# A helical minibinder against a Fido domain protein

The starting design was a 64-residue minibinder that rested its second and third helices on a Fido domain-containing protein from the FCB group.

Target sequence: MNRLEKLEISNVIGDFRAALETLDRYDHQQLEFPKTGVDYSETNGPITYELAMEAISVLKEKFRDSGIFGVEKDASFKSSLGQIYQTFDGKELYPTVQMKAATLLYLLVKNHSFVDGNKRIAAFIFLWYMSRNDILYRVDGSKIVSDGALVALTLLIAESKPEERETMTKLVVNLIL

Starting binder: LTKKEKKMKKRAIKAFEELEREMPSPEYARLHRMIFGIAAERDDPKLMEKQVGAFKKDVEKMKQ

Structure prediction before any mutation:
Amino acid sequence: MNRLEKLEISNVIGDFRAALETLDRYDHQQLEFPKTGVDYSETNGPITYELAMEAISVLKEKFRDSGIFGVEKDASFKSSLGQIYQTFDGKELYPTVQMKAATLLYLLVKNHSFVDGNKRIAAFIFLWYMSRNDILYRVDGSKIVSDGALVALTLLIAESKPEERETMTKLVVNLIL
Amino acid sequence: LTKKEKKMKKRAIKAFEELEREMPSPEYARLHRMIFGIAAERDDPKLMEKQVGAFKKDVEKMKQ
């Protein structure tokens, strides 16, 4: 992880510290179409597994979390990071940064990839992905998602049923458009 | 829903509506409304109360 990436992660943690500290547990809504003619492409490279695990170590250190924070239970975390780039018939299933961010948040909340810290890691990776792609803040400099909205959203997703995946991801897209 | 849960849901909706009137940012109120509405449709009053708490913290922070 280079110096700019460390600074970006530190800024995301600092800006959302209250939300990240509050997330411990616990789940649904209505949708709008994305705006036509707007470029929703990624502005930076993917979050690789190696980069993400380093970022989680930074998160763990900043919050002085337990030794089991960010310890993986299985391979699902690496799979989730790759799945947002999945293609079908040569086309991405999640072609916009908003769809990728939403799908990433959903997968990380639902898959329980870690022994401890699942919701906090999911929220952190979501915020960091948006920061890397220049969609975390509005033009006026305000957060696109408030601390309280992030907590409320993460709890809603955590309590959702598997059948509600499309609804959850469409919700997140609409909140960050 | 039980009688207790119905009372809890009604209280959460009232508290939410009060927070909407107090929130200085219409955009943040919209975010909370969209999220809260789904919990209300599910008849999940425990989740709704947690979401009211998160919204209240946003309102308090923005009024400082």

Binder residues L31, M34, I35 and I38, on helix 2, covered a hydrophobic patch that included the target's A149, L153, L156, L171 and L175. Helix 3 lay along target residues G148 to L156. All structures and binding effects described here were computed, and none was measured. Each mutant was built on, and compared with, the best design up to that point, called the reference.

## Helix 2 and the hydrophobic patch

I38L was predicted to bind much more weakly. The isoleucine had packed against the target's L156, M168 and L171, and with leucine no reliable binding mode emerged. The two residues differ only in branching, so side-chain shape may have mattered in this setting.

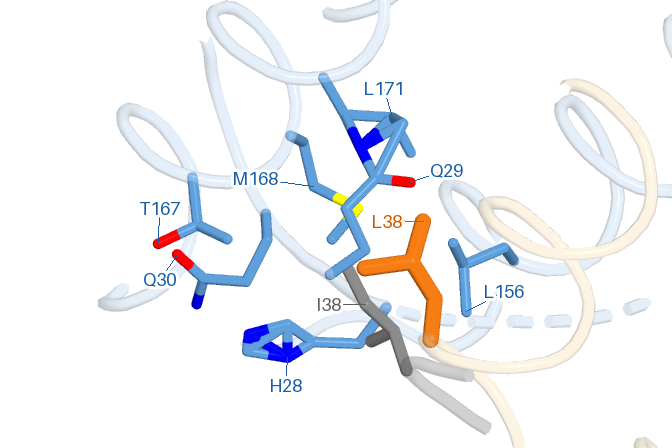
I38L, overlaid on the earlier pose near target L156, M168 and L171, with the old side chain gray, the new one orange and target residues blue. Here and below, any dashes link polar atoms that lie close in one sampled model; some don't hold up in repeat predictions, and the text doesn't count them.

L31F+I35R+A39S was strongly disfavored by the calculation and could not be placed with confidence. I35 had occupied the middle of the patch, touching target A149, A152, L153, L156 and L175, while L31 sat beside it and A39 only grazed L156. Burying arginine among such residues would be costly, although the effects of the three mutations could not be separated.

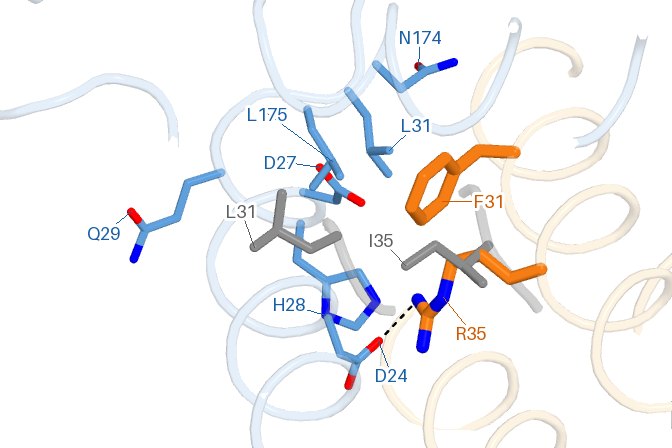
I35R and L31F, shown with target residues including D27, H28, N174 and L175.

L31Q+I38L+G53P was predicted to bind more tightly and became the reference. Where L31 had offered only nonpolar contact with target V145, A149 and L175, glutamine hydrogen-bonded to the backbone of I144 and S146 while still touching L175. L38 packed against target L23, L156, T167 and L171, and position 53 made no lasting contact as either glycine or proline.

The binder also shifted, so that its R30 and M34 engaged target N174 and its Q51 lost a hydrogen bond to the A152 backbone. Satisfying the target's loop backbone was a plausible source of the gain, but Q31 was never tested alone. Leucine at 38, so poorly tolerated by itself, evidently depended on its surroundings.

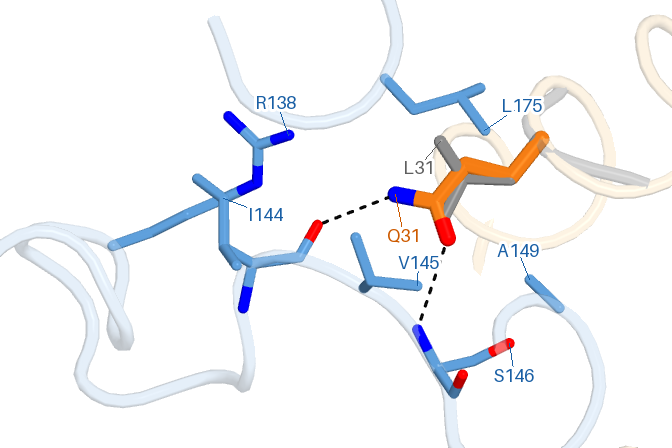
L31Q beside target I144, V145, S146 and L175, with the old binder overlaid on the new pose.

## The polar edge and the periphery

D58L was far less likely to bind, by the model. The aspartate, on helix 3, had hydrogen-bonded to target S146 and the backbone of G148. A leucine side chain can form neither bond, and it merely brushed both residues, probably leaving their polar groups without a partner.

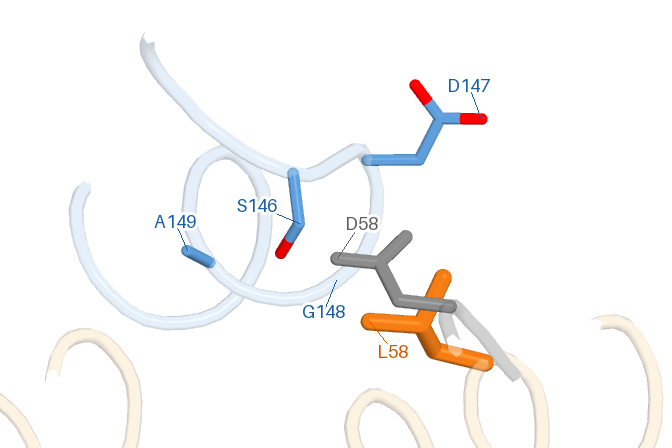
D58L next to target S146, D147, G148 and A149.

I13E left predicted binding about the same and was not kept. The pose moved, but this helix 1 position had no persistent contact with the target before or after the charge was introduced.

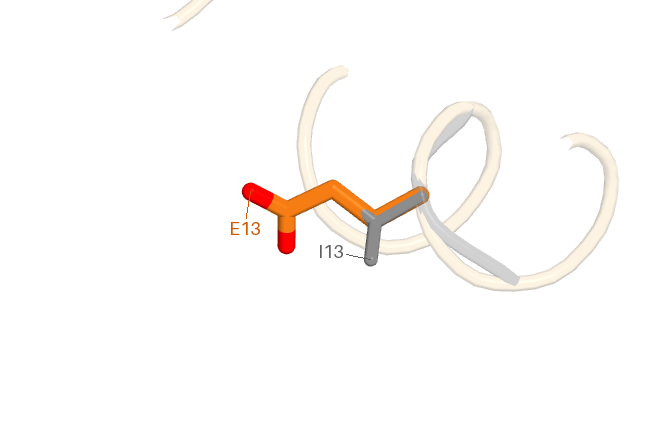
I13E, with the old binder overlaid on the new pose and no target residue near enough to draw.

With F36E, the calculation predicted severely impaired binding and found no convincing pose. F36, on helix 2, had packed against the target's F16. Exchanging the ring for a carboxylate presumably sacrificed this aromatic contact and put a charge in nonpolar surroundings.

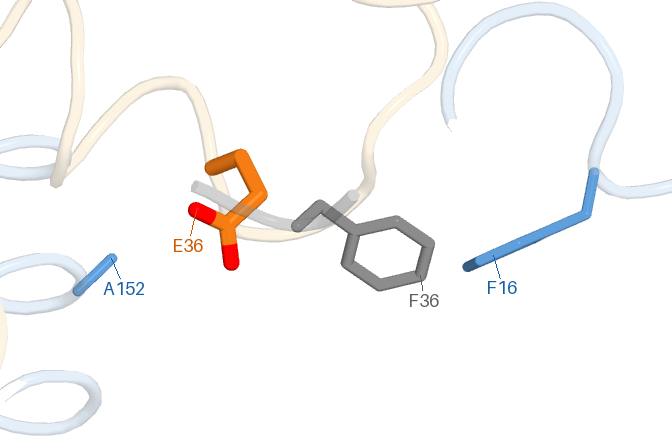
F36E, overlaid on the earlier pose, with target F16 and A152.

L47M made no appreciable difference to predicted binding. Methionine preserved this helix 3 position's packing against target L155 and L156 and also reached E159, while a shift in pose restored the bond from binder Q51 to the A152 backbone. These additions brought no net benefit, and leucine stayed.

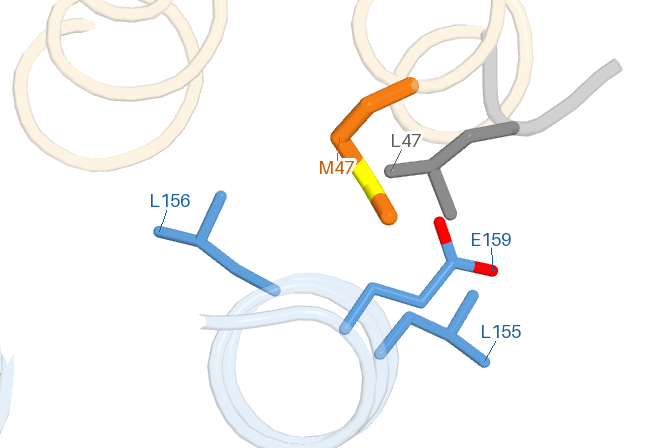
L47M alongside target L155, L156 and E159.

## The later turns of helix 2

The calculation was indifferent to A40R, which was set aside. Neither alanine nor the much longer arginine settled against the target, so the added charge apparently had no partner there.

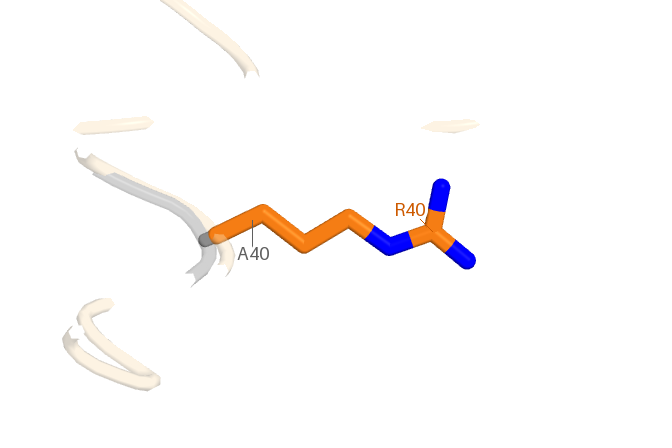
A40R, with the old binder overlaid on the new pose and no target residue within drawing range.

L38P was predicted to impair binding sharply. The leucine had lain against target L23, L156, T167 and L171, whereas the mutant had no dependable pose. Proline is shorter and lacks the backbone NH needed for helical hydrogen bonding, so it may have both reduced the packing and distorted helix 2.

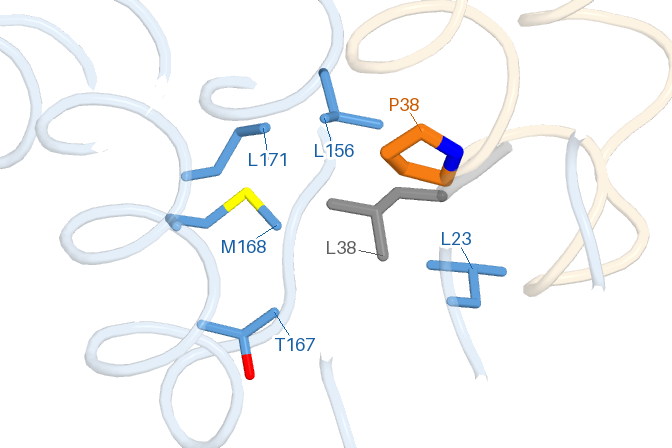
L38P, overlaid on the earlier pose, among target L23, L156, T167, M168 and L171.

A40V was about as likely to bind as the reference, by the model, and was not retained. Valine touched the target's Y26, which alanine had not, but this peripheral contact seemed to be worth little.

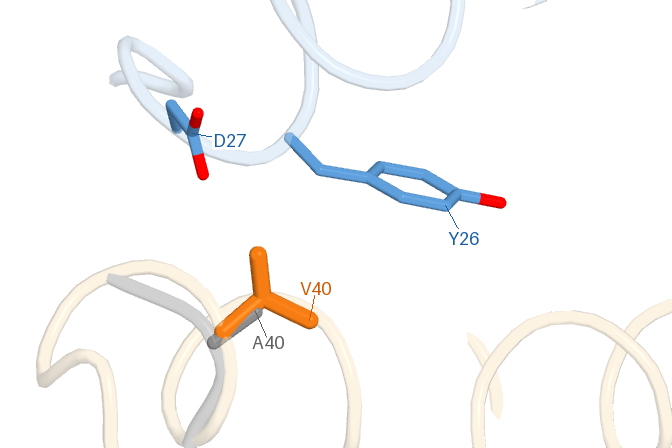
A40V near target Y26 and D27, with the old binder overlaid on the new pose.

## Helix 3 and its neighbors

A54L was favored by the calculation and became the new reference. Alanine had rested on target G148 and V151, and leucine kept both contacts while extending to A152. The pose adjusted, and binder R30 gained a hydrogen bond to the N174 backbone. The small glycine and alanine on this target helix probably left room that a larger hydrophobic side chain could fill.

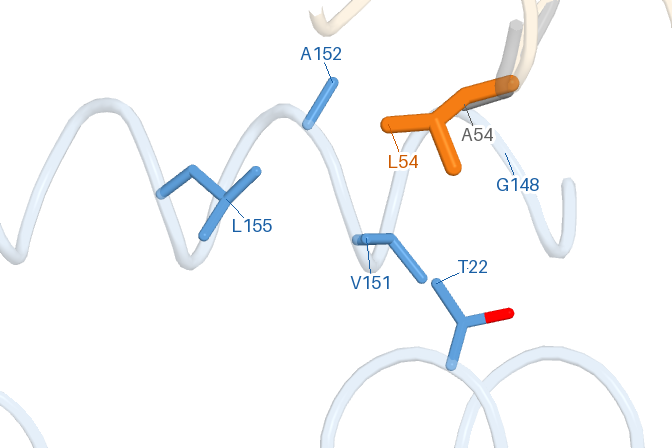
A54L against target G148, V151 and A152, with the old binder overlaid on the new pose.

E27D+E49L+D58E was predicted to bind far more weakly. D27 preserved the salt bridge to target R138, and position 49 remained out of steady contact. E58 still bonded to the G148 backbone, but lost the hydrogen bond to S146 and brought its negative charge close to the target's D147. Elsewhere, binder H32 gained a bond to S146, R30 lost its bond to the N174 backbone, and K61 approached the like-charged target K143. The longer acid at 58 was the likeliest cause, though it was not isolated.

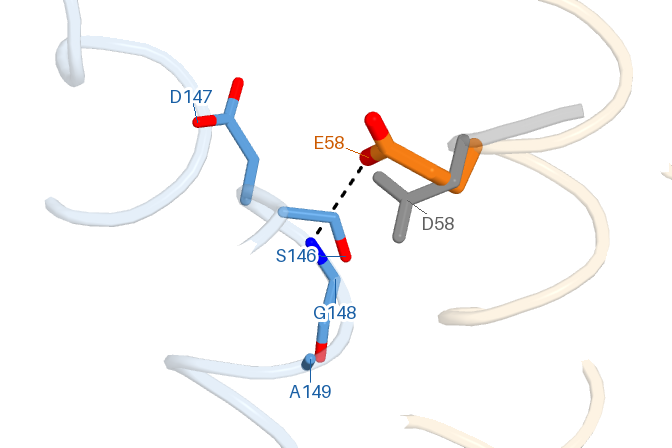
D58E beside target S146, D147, G148 and A149.

The model also strongly disfavored D44K+L54A+D58E. Lysine at loop position 44 removed a like-charge pairing with target E159 but scarcely reached that residue. Returning to alanine at 54 left only glancing contact with G148 and V151 in a shifted pose, and E58 again lost the S146 bond and lay near D147. Any relief at 44 was presumably outweighed by these losses.

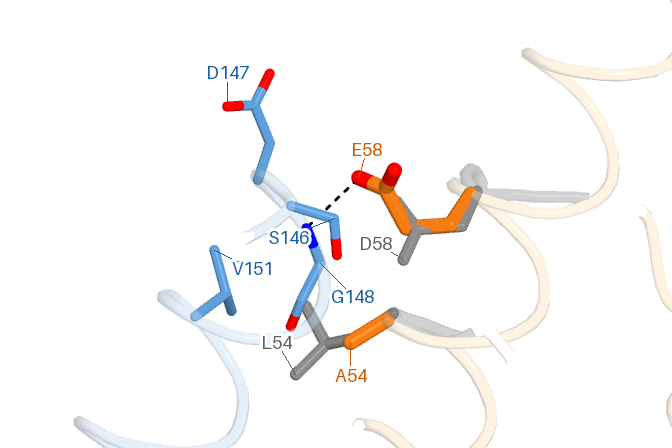
D58E and L54A with target S146, D147, G148 and V151, the old binder overlaid on the new pose.

H32L+A39S+L47I proved much less likely to bind, by the model. H32 had packed on target G148 and A149 and hydrogen-bonded to the A149 backbone, whereas leucine kept only the A149 packing. I47 held target L155 but lost L156, and S39 remained marginal. Binder I35 also lost L153 and L156, and new packing by R42 and F55 apparently did not compensate. No single mutation could be assigned the blame.

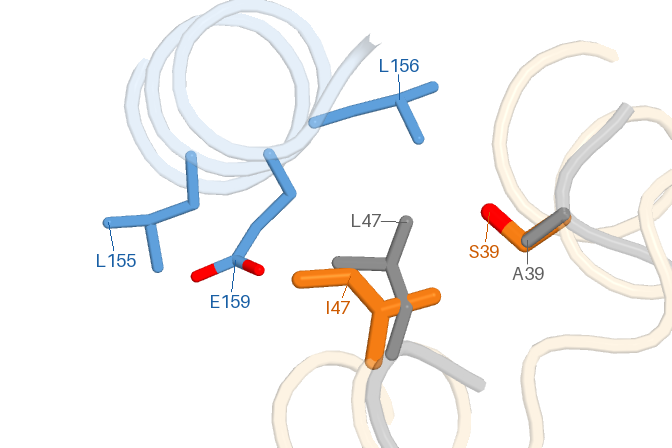
L47I and A39S near target L155, L156 and E159.

For D58N, a large drop in binding was predicted. Asparagine kept the hydrogen bond to target S146 but lost the one to the G148 backbone. Binder L47 and L54 lost some packing, and K61 came near the target's K143. Because the amide is nearly the size of aspartate, the result suggested a need for the carboxylate itself, which is well suited to backbone NH groups at the start of a helix.

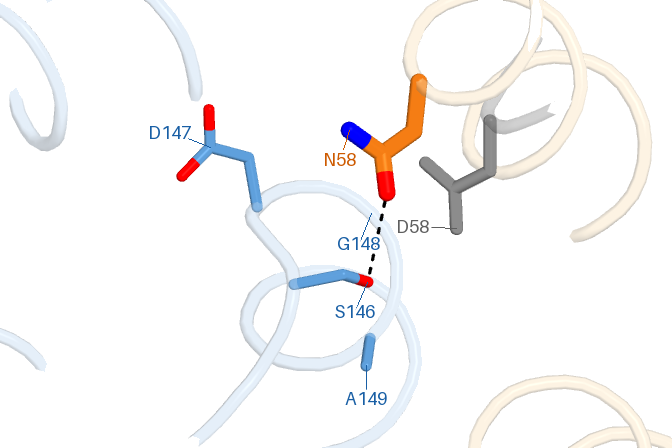
D58N with target S146, D147, G148 and A149.

## The assembled interface

The best design carried L31Q+I38L+G53P+A54L. It had a confidently modelled interface and was predicted to bind much more tightly than the starting design.

Final binder: LTKKEKKMKKRAIKAFEELEREMPSPEYARQHRMIFGLAAERDDPKLMEKQVPLFKKDVEKMKQ

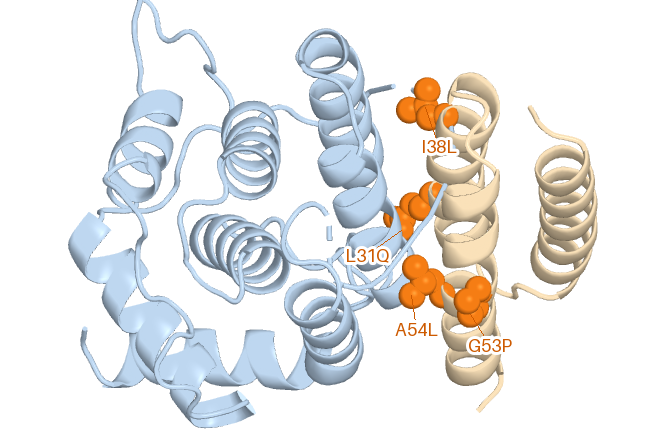
The whole final complex, with the target pale blue, the binder pale orange and the side chains that differ from the start as orange spheres.

The predictions favored a hydrophobic center, with binder M34, I35 and L38 covering the target's L153, L156, L171 and L175. Leucine at 38 was accepted only alongside Q31 and P53. Around this center they favored an aromatic residue at 36, leucine or methionine at 47, and leucine over alanine at 54.

At the polar edge, the preferred design used Q31 and H32 to bond to the target backbone, and aspartate at 58 to engage both S146 and G148. It also paired binder R30 with target N174 and formed salt bridges from E27, R42, K50 and K61 to target R138, E164, E159 and D147, respectively. Positions 13 and 40 tolerated the changes tried. The calculations argued against proline at 38, an acid at 36, leucine or asparagine at 58 and, on the evidence of combined mutants only, arginine at 35 or glutamate at 58.